Mutating a minibinder against a Paracoccus S4 domain protein

The target was an RNA-binding S4 domain-containing protein from Paracoccus.

Target sequence: MVETIRLDRWLCHARVFKTRSLAADRIAAGGIRVNGVPCRKPGQELRPGDVVTAAVPGGVRSLRMRAPGARRGPPAEARLLYDDLDAPAGDGAPAAPWPDEDED

Starting binder sequence: GAERFLRRIRELFEFFMRRWAEYFEETGDPEGFIRRFTRFSRRLREVLRRRERRRRRRLPEEDVEELYRFMWEYYSRAFERALRRRERRLRQ

Here is the predicted structure of the unmutated complex.
């Protein structure tokens, strides 16, 4: 039996959102993808290995679920629930030539 | 100024997104596509912070929000197109 958890609850446990209600609102508004596919169901079941992508203030977070977690704990506990795909992977992508700060 | 800088960021994003979508379509590696989009978004945040410190002023908040909204929407469409193309190939 695969351990599953509702998307809205997991986003709260993982500390992506402060509350389950905020997570549910963002899901319904279209700010969440599961395995690259839009998801508007707060009760969508997640399994270990699923990749959740969330639009948050100032950017995007992509997290591969490891475990559902028992609760919304402190940050160190929450980080055990996922692999952060934002971490360097050493994939050798060319350095982006970020535009220099031209000043008018 | 700010408008030219943000426009160039959009162009850079579109350039990389097209190549990342091609990679996903060829390899079937959705996580790799997701990771590249995510890394771009994080690096952009760092670039914006560095520019703000250097120039001692912020880009207009609504323009930055619009840029992230554009990136999110573009990413969504590019991912869906690439997924559809790969699914069509696998069915044949």
């Amino acid at each position: 039996m695969v351990e599953t958890i509702r998307l809205d609850r997991w986003l709260c446990h993982a500390r992506v959102f402060k509350t389950r209600s905020l997570a549910a609102d963002r899901i319904a508004a279209g700010g969440i993808r599961v395995n690259g596919v839009p998801c508007r169901k707060p009760g969508q079941e997640l399994r270990p290995g699923d990749v959740v992508t969330a639009a948050v203030p100032g950017g995007v977070r992509s997290l591969r679920m490891r475990a559902p977690g028992a609760r919304r704990g402190p940050p160190a506990e929450a980080r055990l629930l996922y692999d952060d795909l934002d971490a360097p992977a050493g994939d050798g992508a060319p350095a982006a030539p970020w535009p220099d700060e031209d000043e008018d | 100024g700010a408008e030219r800088f943000l426009r160039r960021i959009r162009e850079l994003f579109e350039f990389f997104m097209r190549r990342w979508a091609e990679y996903f379509e060829e390899t079937g590696d959705p996580e790799g596509f997701i990771r590249r989009f995510t890394r771009f978004s994080r690096r952009l945040r760092e670039v914006l912070r560095r520019r703000e410190r250097r120039r001692r002023r912020r880009l207009p908040e609504e323009d930055v929000e619009e840029l992230y909204r554009f990136m999110w929407e573009y990413y969504s469409r590019a991912f869906e197109r690439a997924l559809r193309r790969r699914e069509r190939r696998l069915r044949q």

All structures and effects on binding described here came from computation, not experiment.

1. S41→V, in the binder's second helix, was predicted to be advantageous. Serine had rested against target V60, and valine kept that contact while also reaching G59. A small nonpolar side chain probably suited this nonpolar stretch of strand, although contacts also shifted elsewhere. The mutant became the parent sequence.

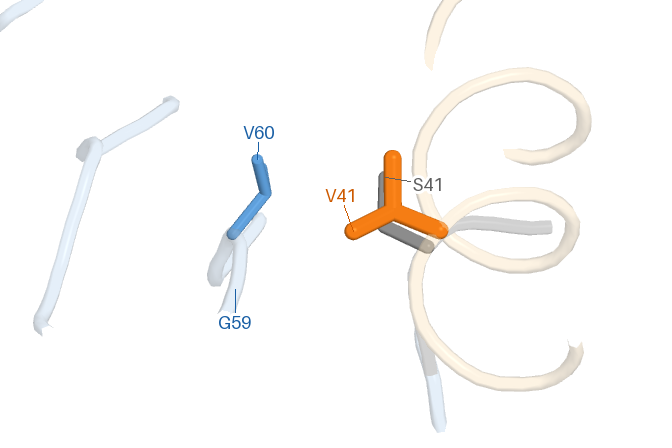
S41→V beside target G59 and V60, with the old side chain gray, the new one orange and target residues blue. Only one of the repeated predictions is pictured each time, with dashes for its possible hydrogen bonds; the text follows the consensus of the predictions, so the two can differ.

2. F79→Y, in the third helix, was predicted to be severely damaging. Phenylalanine had lain against target G36, and with tyrosine the binder could not be placed reliably. The added hydroxyl may have been hard to accommodate against this loop. F79 stayed.

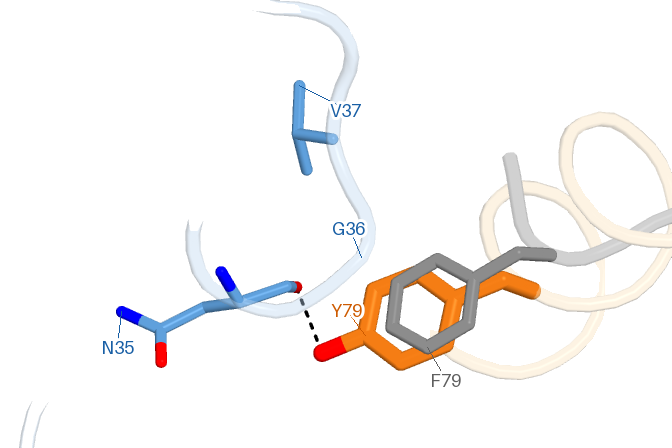
F79→Y with target N35, G36 and V37.

3. Together, T38→Y and V41→I in the second helix were predicted to be highly damaging, and both were discarded. Binder T38 had hydrogen-bonded to target S62 and touched D86, while V41 had met target G59 and V60. No dependable complex emerged. Both side chains grew, suggesting crowding, but neither could be blamed alone.

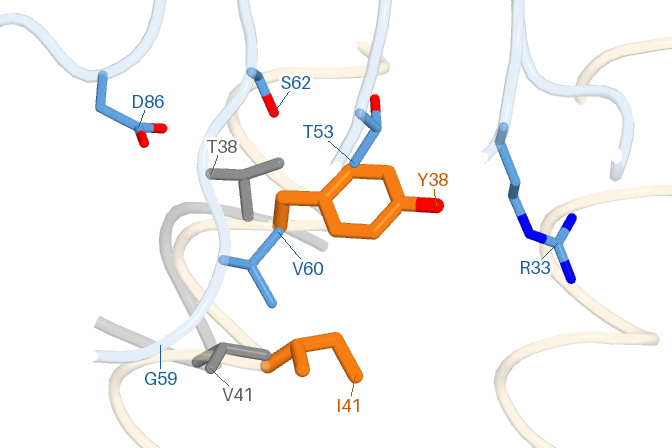
T38→Y and V41→I with target R33, T53, G59, V60, S62 and D86.

4. S76→N, in the third helix, was predicted to be tolerated, with no clear gain. Like serine, asparagine hydrogen-bonded to target R33, and it also leaned against that residue, while some contacts elsewhere lapsed. Either small polar side chain seemed adequate, and the parent sequence kept serine.

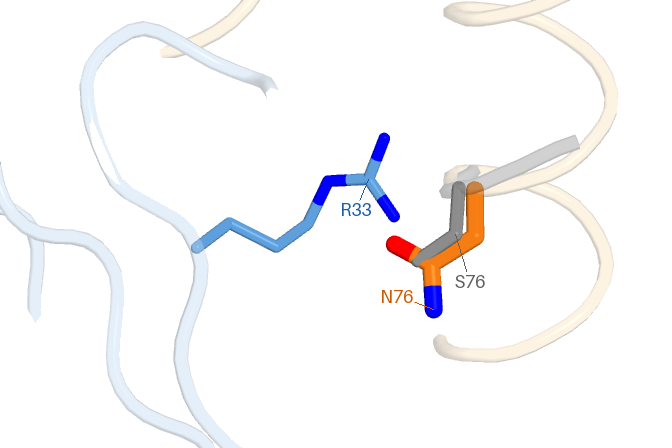
S76→N beside target R33.

5. For V41→L, the predicted effect was severely damaging. Valine's fit against target G59 and V60 gave way to a complex too uncertain to interpret. Since leucine is also nonpolar, its greater length or different branching was the likely problem. Valine was retained.

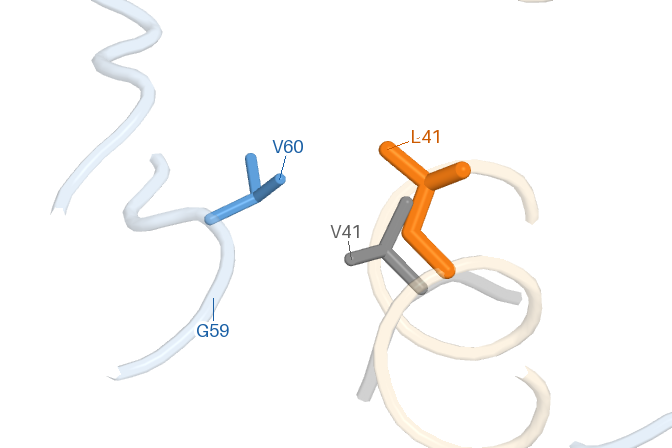
V41→L beside target G59 and V60.

6. R43→Q, in the second helix, was predicted to be neutral and was not carried forward. Glutamine lay against target W98, as arginine had. This suggested that the contact relied on the side chain's carbon stem and did not need a positive charge.

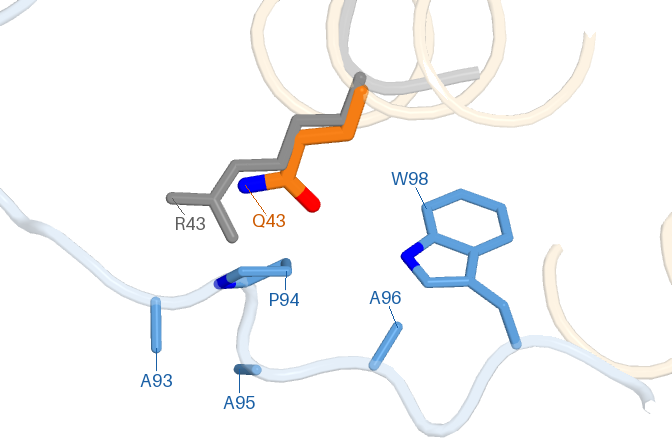
R43→Q with target A93, P94, A95, A96 and W98.

7. Pairing L12→K in the first helix with V41→A was predicted to be tolerated. Leucine had touched target P97 and W98, whereas lysine met P99 instead. Alanine held on to target V60 but lost G59. Position 41 seemed to accept shrinking more readily than growth, though the mutations could have offset each other. Neither was kept.

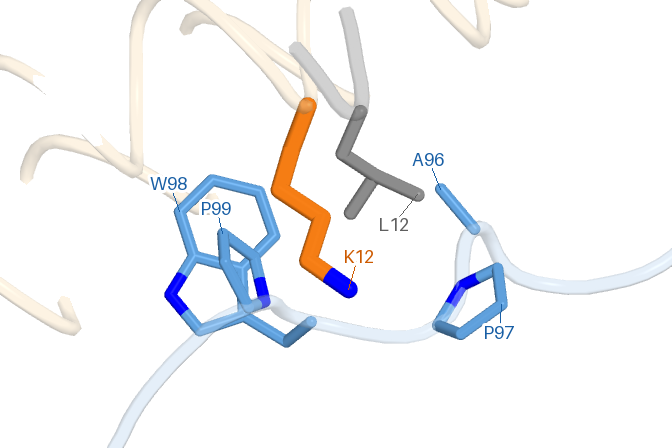
L12→K with target A96, P97, W98 and P99.

8. The mutant combining L12→F with R45→L, in the second helix, was predicted to be highly damaging and was dropped. Binder L12 had sat against target P97 and W98, and R45 had hydrogen-bonded to the backbone of target G58. A leucine side chain cannot make that bond, and phenylalanine may have been too bulky, but no reliable structure emerged and the effects could not be separated.

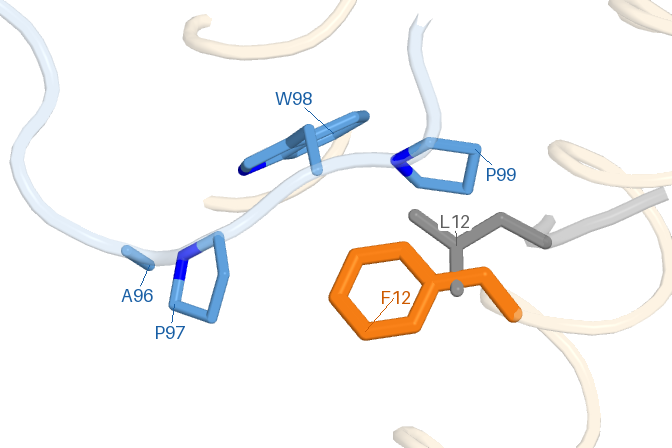
L12→F with target A96, P97, W98 and P99.

9. R42→F, in the second helix, was predicted to be severely damaging. Arginine had lain against target D86 and formed a salt bridge with it, while the mutant found no convincing position on the target. An aromatic ring was probably a poor partner for the acidic side chain. R42 remained.

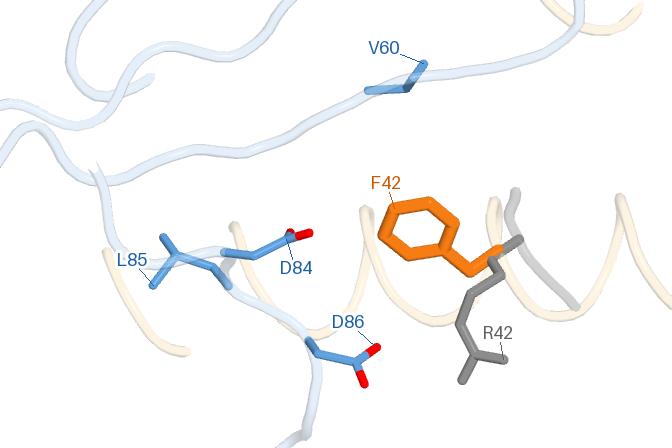
R42→F with target V60, D84, L85 and D86.

10. L44→A, also in the second helix, was predicted to be advantageous. Both leucine and alanine touched target W98. Elsewhere, binder I9 lost target W98, and binder F5 and R51 lost interactions with target E101, so the contacts did not explain the gain. The smaller side chain may have left the tryptophan more room. A44 joined V41 in the parent sequence.

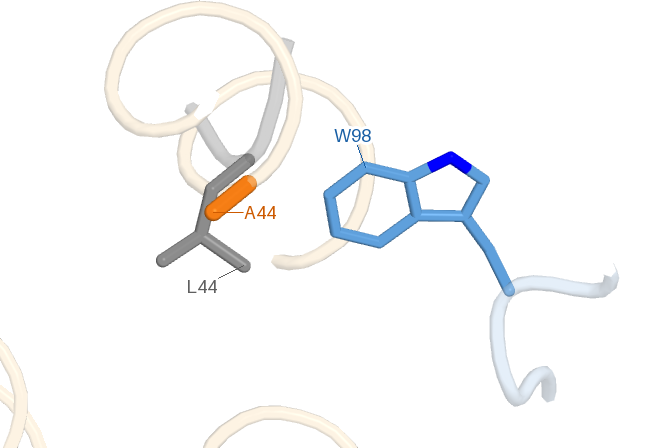
L44→A beside target W98.

11. F79→Y, repeated in the new parent sequence, was predicted to be strongly damaging. This time the model showed that tyrosine gave up phenylalanine's contact with target G36 and only grazed N35. The same outcome in both backgrounds suggested that this loop preferred a ring without a hydroxyl, and F79 was kept.

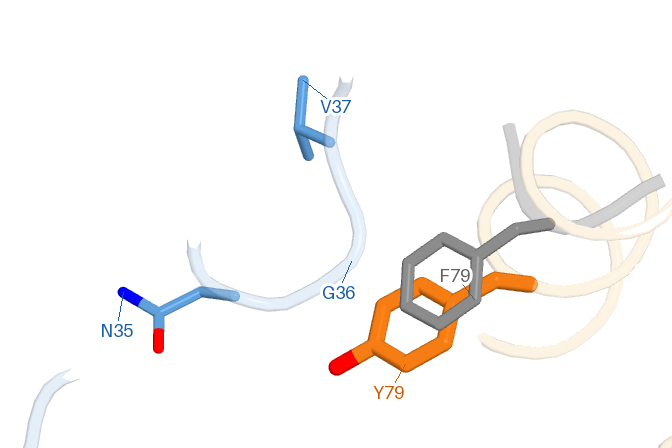
F79→Y near target N35, G36 and V37.

12. E31→N and I34→E, early in the second helix, were jointly predicted to be severely damaging, leaving no trustworthy complex. Binder E31 had formed a salt bridge with target R64 and touched V51 and L85, while I34 had rested on target N35 and V51. Losing the bridge or putting a charge against nonpolar V51 could each have contributed. The parent sequence was unchanged.

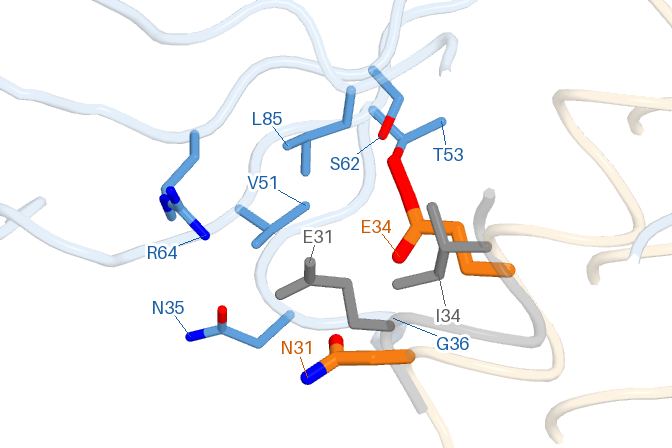
E31→N and I34→E with target N35, G36, V51, T53, S62, R64 and L85.

13. On its own, E31→F was predicted to be damaging and was set aside. Phenylalanine still touched target V51 and reached N35, but it lost L85 and the salt bridge to R64. The ring's packing apparently did not make up for the charge pair.

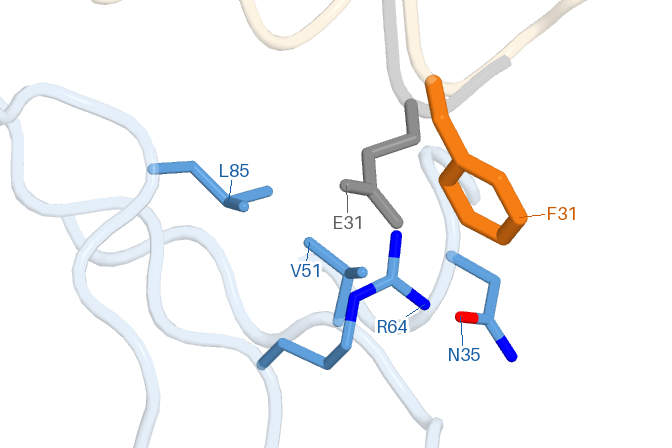
E31→F with target N35, V51, R64 and L85.

14. For E31→S with R51→Y, the predicted effect was highly damaging, and neither was adopted. The mutations removed salt bridges near opposite ends of the second helix, from E31 to target R64 and from R51 to target D104. Those losses plausibly explained why the binder had no reliable placement, but their shares were unknown.

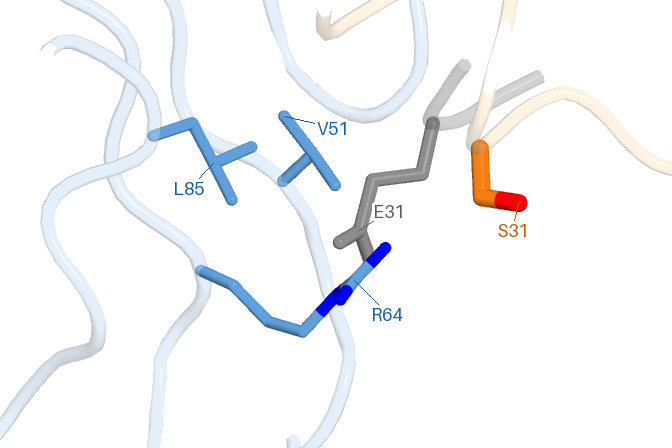
E31→S with target V51, R64 and L85.

15. R43→E with E80→D, in the third helix, was predicted to be strongly advantageous. Position 43 still lay against target W98 despite its reversed charge. Binder E80 had touched target P38, whereas the shorter aspartate formed a salt bridge with target R33. That bridge was a plausible source of the gain, but neither mutation was tested alone. Both entered the parent sequence.

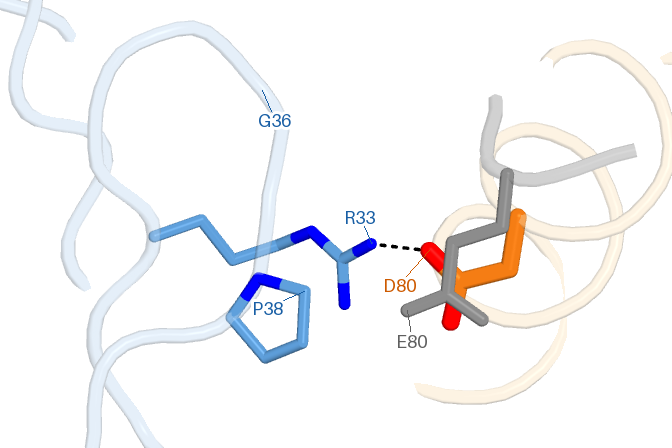
E80→D with target R33, G36 and P38.

16. R55→E, late in the second helix, was predicted to be tolerated but was not retained. Arginine had hydrogen-bonded to the backbone of target E101 and D102 and formed a salt bridge with D104. Glutamate made no lasting contact, and binder R50 also lost its bridge to target E101. These interactions seemed to matter little, perhaps because the target's acidic tail was mobile.

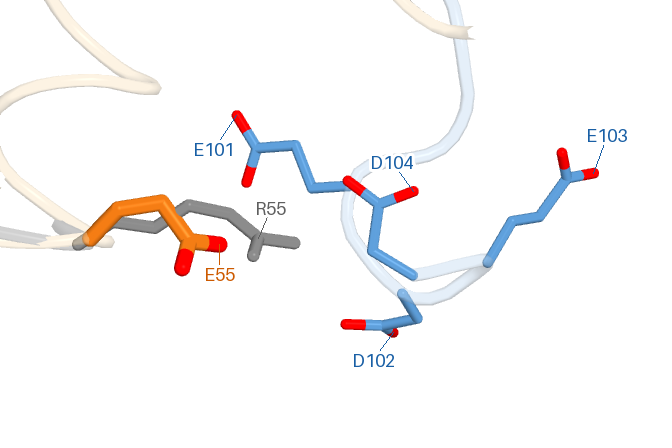
R55→E with target E101, D102, E103 and D104.

The best design carried S41→V, R43→E, L44→A and E80→D, which together were predicted to be strongly advantageous over the starting binder.

Final binder sequence: GAERFLRRIRELFEFFMRRWAEYFEETGDPEGFIRRFTRFVREAREVLRRRERRRRRRLPEEDVEELYRFMWEYYSRAFDRALRRRERRLRQ

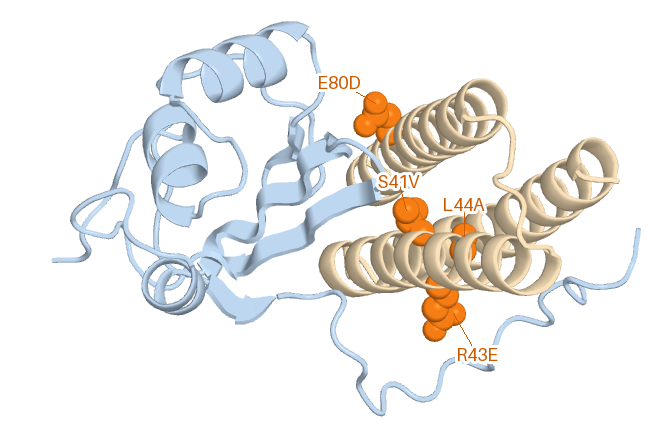
The final complex, with the target pale blue, the binder pale orange and the side chains that differ from the start as orange spheres.

Against the target's strands and nearby loops, the predictions favored closely fitted nonpolar side chains: valine at binder position 41 against target G59 and V60, and phenylalanine at 79 against target G36. Binder W72 spread across target G31, R33, T53 to A55 and V60, though it was never varied. Binder I34 on target V51, T38 on target S62 and R45 on target G58 also looked worth keeping, although each was changed only in a damaging pair.

Around this patch, the predictions favored complementary charges: binder E31 facing target R64, R42 facing target D86 and probably D80 facing target R33, with serine or asparagine at 76. Beside target W98, they preferred alanine to leucine at binder position 44 and accepted a positive, neutral or negative side chain at 43. Pairing binder position 55 with the acidic tail appeared optional. The changes they most clearly disfavored were leucine at 41, tyrosine at 79 and phenylalanine in place of the charged residue at 31 or 42.